# Substitutions in a nanobody against a DUF7574 protein

The starting design was a 126-residue nanobody (VHH) modelled against a DUF7574 domain-containing protein from an unclassified Caudoviricetes phage. All structures and outcomes here were computed, and none was measured. Residues are numbered sequentially along each chain, not by an antibody scheme.

Target sequence: MALVTKFNYETMTNEAVPGTEDFIAVHDFYGGGYDWSSFHAYYSPSARRFFWYTDSGCSCYGPMESVDSIGDFEVGSREDLIRAWNAWAVVTRDYDVTLDEKISGALEIRRFKEAA

Starting design: QVQLVESGGGLVQAGDSLRLSCAASGRIPSGAAMAWFRQAPGKEREFVAAIRWRGDDTYYADSVRGRFTISKDNAKNTVNLRMNSLKSEDTAIYYCAAMQYFHPSKYQIPGAYDYWGQGTQVTVSS

The two are predicted to dock like this:
């Protein structure tokens, strides 16, 4: 079961995004309502690196529709990911990401166990 | 990874009510949607109802609107379908499904759902 998928309207199904088949979830945040913002973070056991993608939109589409391959992701260490999450949360509207949610997200990333 | 397990199906008479439950194990993303689909013998799987995991938005197929109610409990990771005024046409296997990221144009499409339960049979006799 792939965690990162893109809907293929020719087959009417979700398909795995190439290169992301071994991703495991580290942190996944979605905020807002009609206008939304999202942060998606994963770990690749084969690459031994963290990958993340940020998105935003309106009610006309969903998160990650523009992701075509692993190359569309930011990549780095756990500390790079924590820095990215904190920076993203600061620039995102306060009612989309609360202070408690910012702190909780950073803790979730720090507590993630790479052994898997 | 989310695993979905349905319960509550059975044999009932037309006009009766029935409540289905779906227990999710694993982490459901906040931007997800949970849904019920059903499949009658010889037919394709069809959309019944959906609910967004964040907020209160619900969606219903026209054939069940006003009779069925989808609800959730985020703390217990459960989704429920209360089915009132059941008809013989409601006879089907009912599946719980999850869409990792809600899509307003795709929530009725089975292929847009990433996780599926094994289904629970509902049989409505006249």
């Amino acid at each position: 079961m792939a965690l990162v998928t893109k809907f293929n309207y020719e087959t009417m199904t979700n398909e795995a995004v190439p290169g992301t088949e071994d991703f495991i979830a580290v942190h996944d945040f979605y905020g807002g309502g009609y206008d939304w913002s999202s942060f998606h973070a994963y770990y690749s056991p084969s690459a031994r690196r963290f990958f993340w993608y940020t998105d935003s939109g309106c009610s006309c589409y969903g998160p990650m529709e523009s992701v075509d391959s692993i190359g569309d992701f930011e990549v780095g260490s756990r500390e790079d990911l924590i820095r990215a999450w904190n920076a993203w949360a600061v620039v995102t509207r306060d009612y989309d990401v609360t202070l408690d949610e910012k702190i909780s997200g950073a803790l979730e990333i720090r507590r993630f166990k790479e052994a898997a | 990874q989310v695993q979905l397990v349905e319960s509550g199906g059975g044999l009932v008479q037309a006009g009766d009510s029935l409540r289905l439950s779906c227990a999710a194990s694993g982490r459901i993303p906040s931007g997800a949607a949970m849904a019920w689909f059903r499949q009658a013998p010889g037919k394709e799987r069809e959309f019944v109802a959906a609910i967004r995991w964040r907020g209160d938005d619900t969606y219903y197929a026209d054939s069940v609107r006003g009779r069925f109610t989808i609800s959730k409990d985020n703390a217990k990771n459960t989704v429920n379908l209360r089915m009132n005024s059941l008809k013989s046409e409601d006879t089907a296997i009912y599946y719980c499904a999850a869409m990792q990221y809600f899509h307003p144009s795709k929530y009725q499409i089975p292929g847009a759902y990433d996780y599926w339960g094994q289904g629970t049979q509902v049989t409505v006799s006249s």

CDR3 supplied most of the interface, lying across the target's N-terminal segment (M1, L3, F7, M12, N14), strand residues H40 and Y42, and the loop from C60 to E65. CDR1 and CDR2 gathered around target D28 and Y30, and binder R27 reached to E108 on a target helix. Each variant was built from the best design so far and compared with it.

## P104R

Binder P104, in CDR3, rested against target C60 and Y61. Replacing it with arginine was predicted to be harmless. The arginine only grazed target S59, and binder Y101 lost its hydrogen bond to target Y42, but new contacts elsewhere may have compensated. Proline was retained.

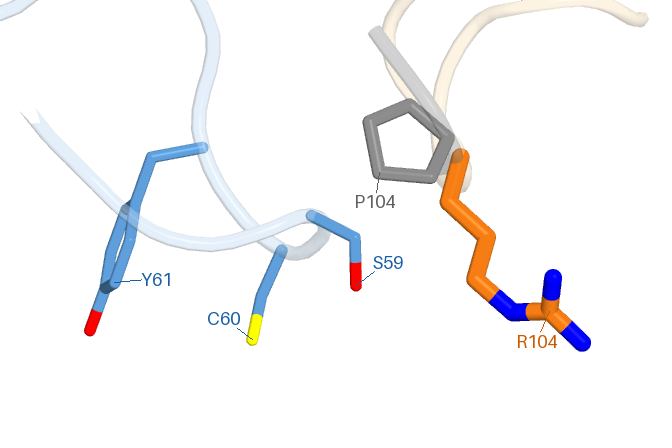
P104R near target S59, C60 and Y61, with the old side chain gray, the new one orange and target residues blue. Only one of the repeated predictions is pictured each time, with dashes for its possible hydrogen bonds; the discussion ignores those that don't recur across predictions.

## G31R

Binder G31, in CDR1, made only glancing contact with target Y30. Arginine here was expected to hurt severely, and the variant was dropped. The complex could not be modelled with confidence. Glycine takes little room and allows unusual backbone angles, and either property may have mattered.

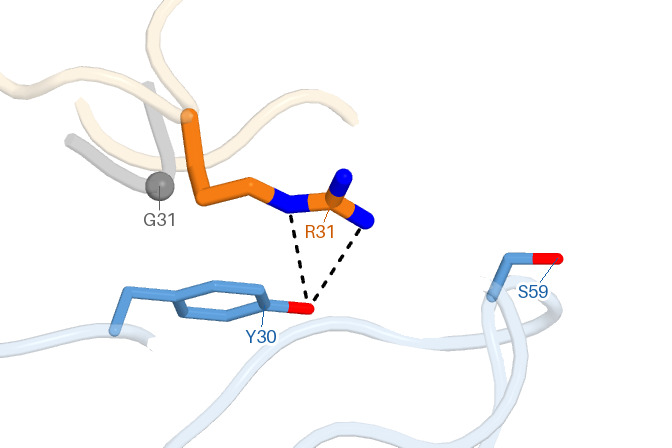
G31R with target Y30 and S59.

## P104K

Lysine was next to replace the binder proline beside target C60 and Y61. The score hardly moved, and P104 stayed. K104 formed a backbone-to-backbone hydrogen bond with target S59, while Y101 again lost its bond to target Y42. Position 104 appeared to tolerate long, basic side chains without benefiting from them.

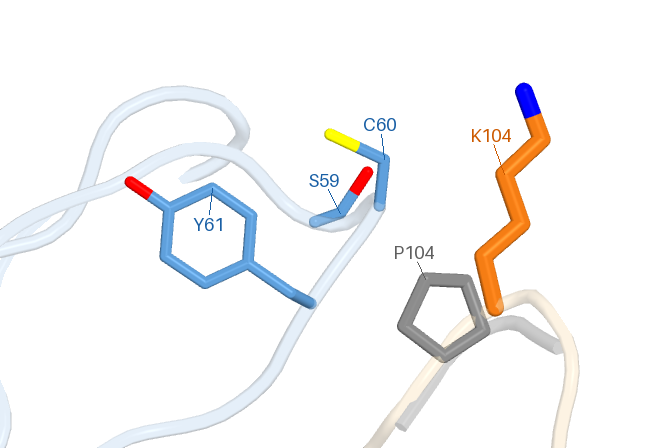
P104K with target S59, C60 and Y61.

## G31W

Binder G31, at the edge of target Y30, was changed to tryptophan. This variant was inferior by the score and was discarded. It also lacked a reliable binding geometry. Since both a charged and an aromatic side chain fared poorly, bulk or the loss of glycine's flexibility was a likelier cause than charge.

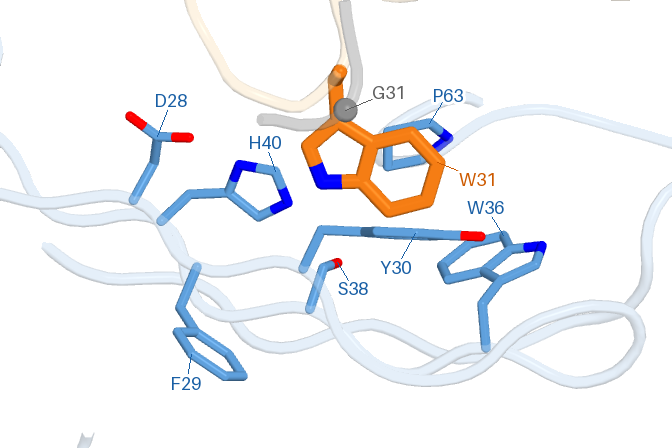
G31W amid target D28, F29, Y30, W36, H40 and P63.

## R27K, A112L and Y115L

Binder R27, in CDR1, formed a salt bridge with target E108. In CDR3, A112 lay against target F7 and hydrogen-bonded through its backbone to N14, while Y115 touched target M1. Substituting all three was predicted to be very harmful, and none was kept. No trustworthy complex emerged. Leucine may have crowded the space at position 112, but the variant did not separate the three effects.

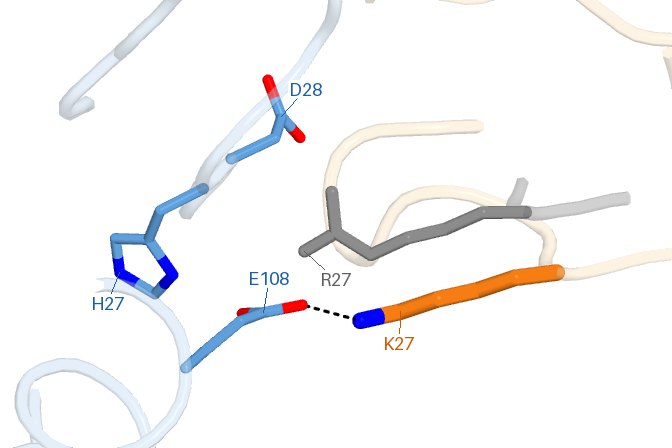
R27K with target H27, D28 and E108.

## H103R

Binder H103, in CDR3, sat against target G62 and E65, hydrogen-bonding to the backbone of the first and to the acidic second. Arginine was predicted to be helpful, and this became the best design so far. R103 formed a salt bridge with target E65 and a hydrogen bond to the P63 backbone. Binder K106 also gained a bond to target Y9. Longer than histidine and more reliably charged, arginine probably suited this acidic loop better.

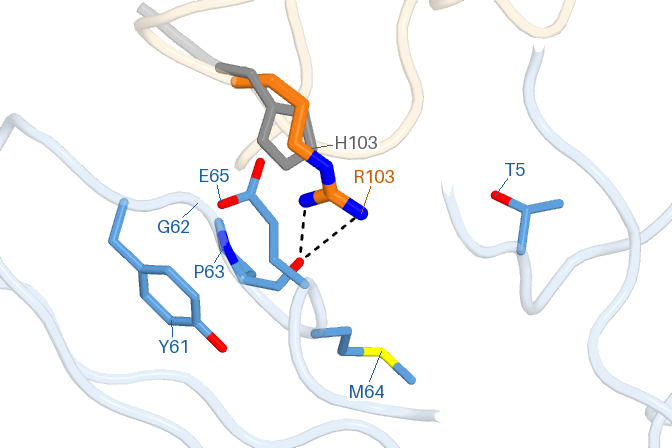
H103R beside target T5 and the loop from Y61 to E65.

## P29F

Binder P29, in CDR1, by now only brushed target D28. The phenylalanine variant was superior by the score and was carried forward. F29 lay against target strand residues A25 and D28, although binder Q100 lost a hydrogen bond to the target A2 backbone. The ring probably covered surface that proline was too small to reach.

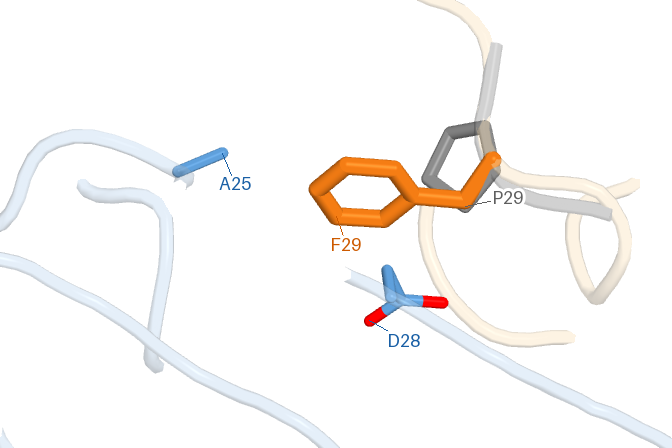
P29F with target A25 and D28.

## S105R

Binder S105, in CDR3, had no consistent contact with the target. Arginine was expected neither to help nor to hurt, so serine remained. R105 reached target Y61, but this added packing apparently counted for little.

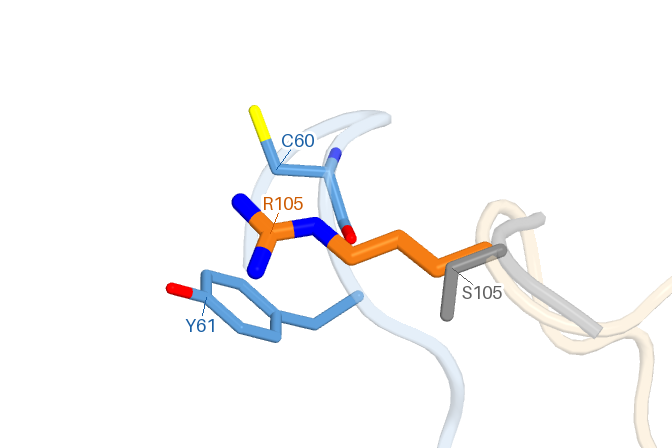
S105R with target C60 and Y61.

## Y115L

The binder tyrosine resting on target M1 was changed to leucine, this time alone. The substitution was predicted to be harmless and was not adopted. L115 kept the contact with M1, so an aromatic ring seemed unnecessary. This suggested that the earlier triple variant had suffered from R27K, A112L or the combination.

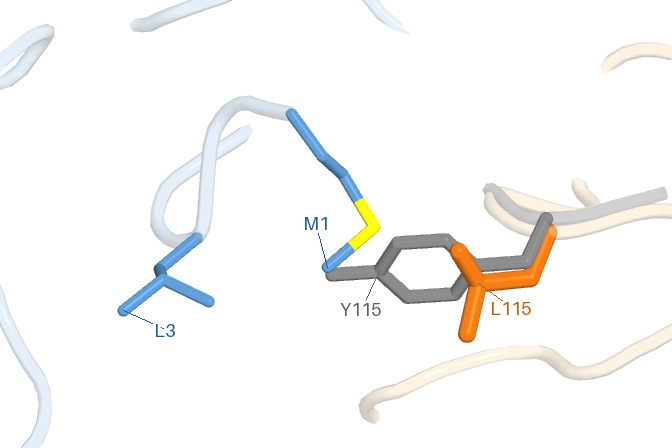
Y115L with target M1 and L3.

## Y115F

Phenylalanine removed only the hydroxyl from binder Y115, next to target M1. By the score, the variant was level with the best design so far, which kept its tyrosine. F115 still touched M1, consistent with a simple hydrophobic contact that several side chains could supply.

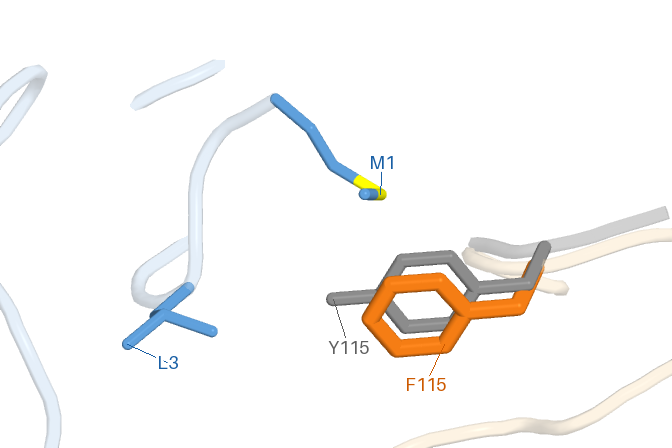
Y115F with target M1 and L3.

## Y101N, G111D and Y113K

All three substitutions fell in CDR3. Binder Y101 nestled against target H40, P63 and M64 and hydrogen-bonded to D28 and Y42. Binder G111 paired backbone to backbone with target N14, and Y113 had no lasting contact. The combination was expected to hurt badly and was rejected. Its placement on the target was too uncertain to interpret. Losing the well-packed Y101 ring and crowding position 111 were both plausible causes.

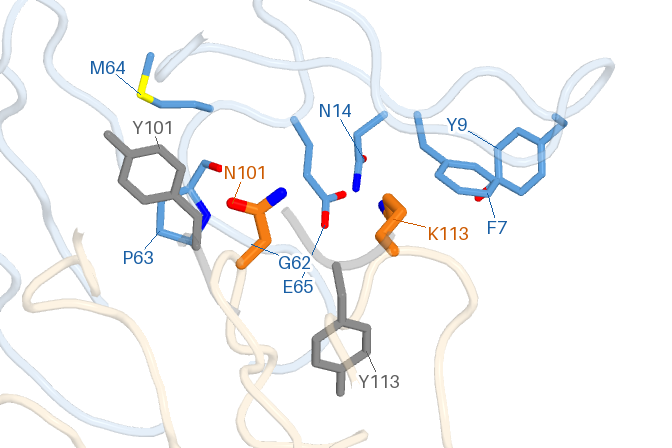
Y101N and Y113K with target F7, Y9, N14 and G62 to E65.

## R27Y

Tyrosine replaced binder R27, the salt-bridge partner of target E108. The predicted effect was neutral, and arginine was retained. Y27 turned to target A25 and hydrogen-bonded to the D28 backbone, while binder Q100 lost its contacts with target L3. The salt bridge thus seemed replaceable, at least when other contacts took its place.

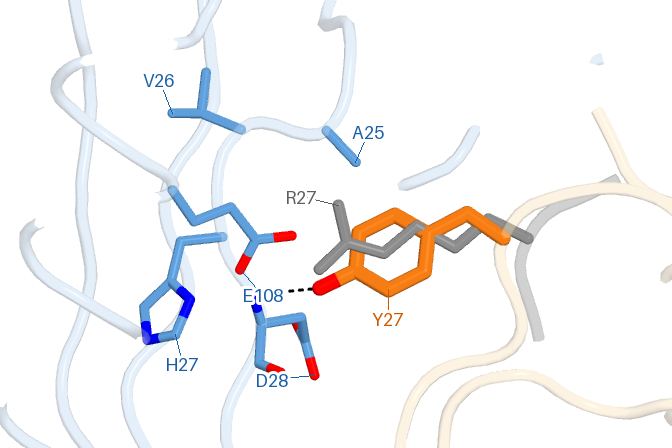
R27Y with target A25 to D28 and E108.

## G31I, G111S and A112M

Three small binder residues were enlarged: G31 beside target Y30, G111 bonded to the target N14 backbone, and A112 against target F7 and N14. The variant was far inferior by the score and was set aside. It yielded no dependable model of the complex. Given the earlier results at position 31, G31I might have been enough, though crowding at 111 or 112 could have contributed.

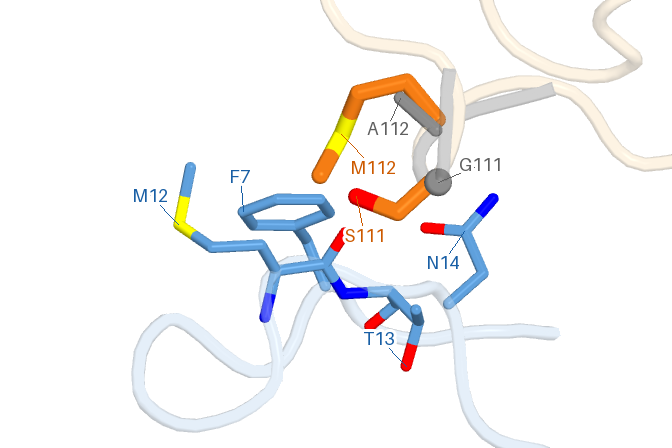
G111S and A112M laid onto the earlier design's pose, with target F7, M12, T13 and N14.

## Q100L

Binder Q100, in CDR3, lay against target L3 and hydrogen-bonded to its backbone. Leucine was expected to help, and the variant became the best design so far. L100 kept the packing but not the hydrogen bond, and binder R103 lost its bond to the target P63 backbone. A nonpolar partner for L3 was apparently worth more than those bonds, perhaps because burying an amide means stripping it of water.

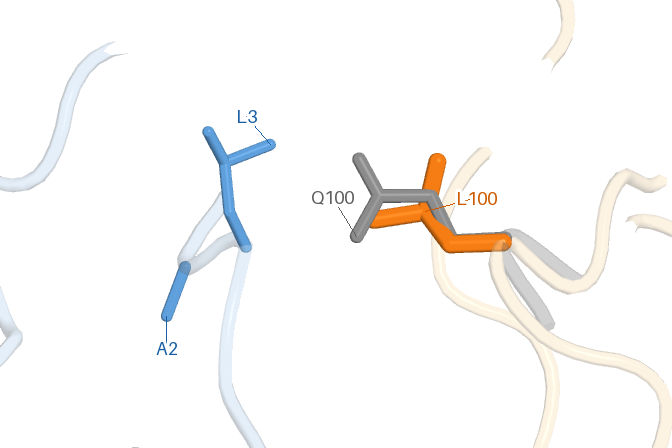
Q100L with target A2 and L3.

## M99A, S105R and K106V

In CDR3, binder M99 had no persistent target contact and S105 skimmed target E65. Binder K106 lay on target F7 and Y9, with a hydrogen bond to Y9 and a salt bridge to E65. Together the substitutions were predicted to be helpful, and all were carried forward.

V106 kept the packing on both aromatic rings without lysine's polar bonds, R105 hydrogen-bonded to the target C60 backbone, and A99 stayed off the interface. Target D28 gained bonds from binder R27 and S30 while losing contact with Y101. Valine may have suited the aromatic patch, but no single substitution could be credited, and S105R alone had been neutral in an earlier design.

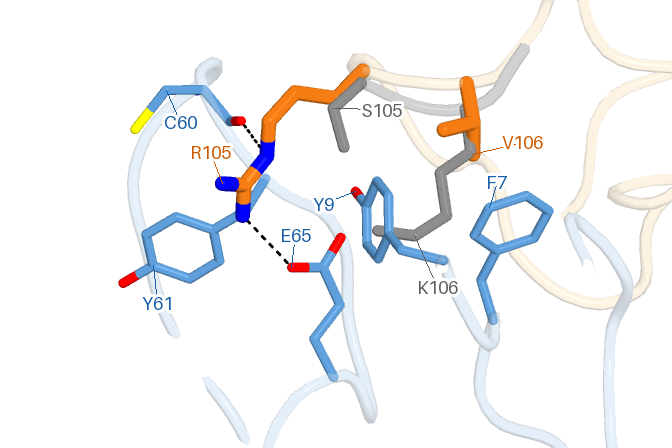
K106V and S105R with target F7, Y9, C60, Y61 and E65.

## F29M, F102L and G111A

Binder F29 covered target A25 and D28, F102 lightly touched target G62 and P63, and G111 bonded to the target N14 backbone. Changing all three was predicted to be strongly harmful, so the variant was not kept. M29 held D28 but lost A25, and L102 remained marginal. A111 lost the N14 bond and only grazed that strand, while binder R105 lost its bond to target C60. Reduced CDR1 packing and a displaced CDR3 backbone could each have contributed.

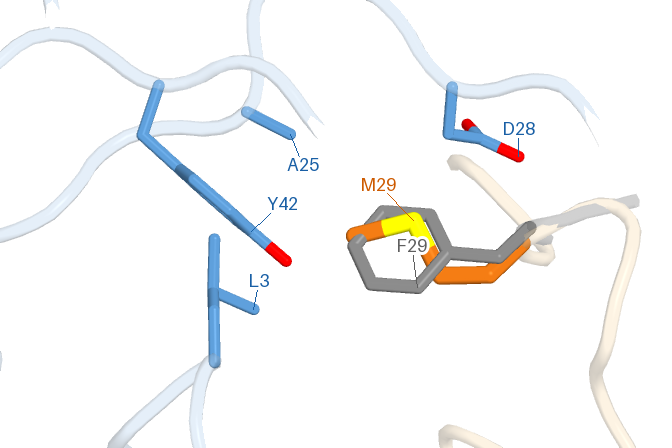
F29M with target L3, A25, D28 and Y42.

## L100F

Binder L100, packed against target L3, was enlarged to phenylalanine. The variant was inferior by the score, and leucine stayed. F100 spread over target A2, L3 and T5, but binder Y101 lost a hydrogen bond to the L3 backbone and R103 lost one to target N14. Binder R52 also stopped packing against target Y30. The larger ring probably made its extra contacts by displacing its neighbours.

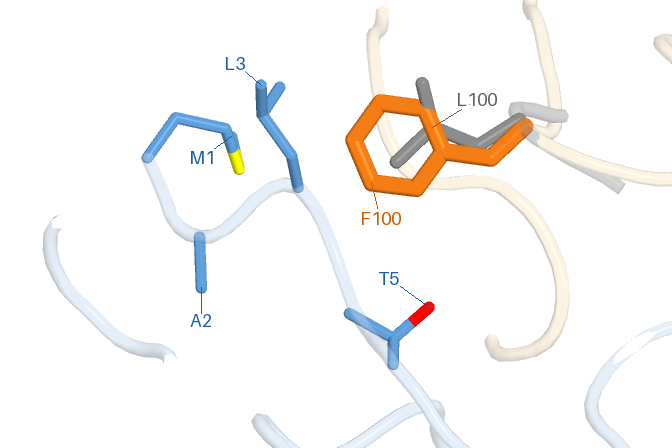
L100F with target M1, A2, L3 and T5.

## The final design and what the target favors

The best design overall carried P29F, M99A, Q100L, H103R, S105R and K106V. It was far superior to the start by the score, and its interface was predicted with confidence.

Final design: QVQLVESGGGLVQAGDSLRLSCAASGRIFSGAAMAWFRQAPGKEREFVAAIRWRGDDTYYADSVRGRFTISKDNAKNTVNLRMNSLKSEDTAIYYCAAALYFRPRVYQIPGAYDYWGQGTQVTVSS

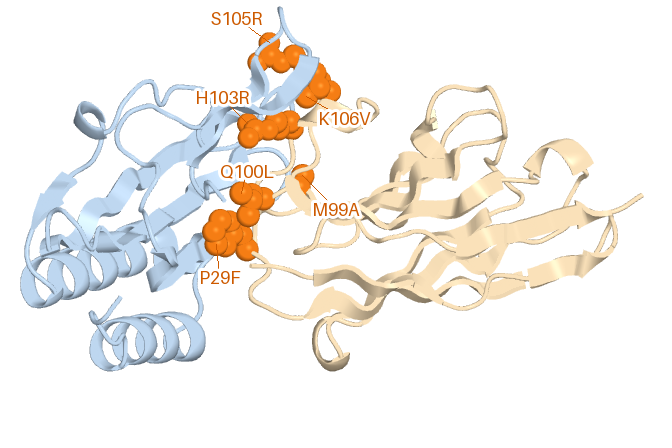
The final complex, with the target pale blue, the binder pale orange and side chains that differ from the start as orange spheres.

The predictions favored nonpolar side chains of fitting size: phenylalanine at binder position 29 over target A25 and D28, and leucine, rather than glutamine or phenylalanine, at 100 against target L3. Binder V106, I109 and A112 covered the target patch formed by F7, Y9 and M12, and Y101 sat against target H40, Y42, P63 and M64. These four were not tested singly.

Among polar residues, arginine was favored over histidine at 103. It first paired with target E65 but finally bonded to T5 and N14, so its reach and hydrogen bonding may matter as much as its charge. Binder R27, S30, R52 and R54 supplied polar contacts to target D28, Y30, E101 and E108. Positions 27, 104, 105 and 115 tolerated the single substitutions tried.

The predictions argued against replacing binder G31 with a large residue. They also favored leaving G111 and A112 small where the binder backbone meets target N14, although that evidence came only from combined substitutions. Added contacts were not enough in themselves, particularly when a bulkier side chain cost its neighbours their hydrogen bonds.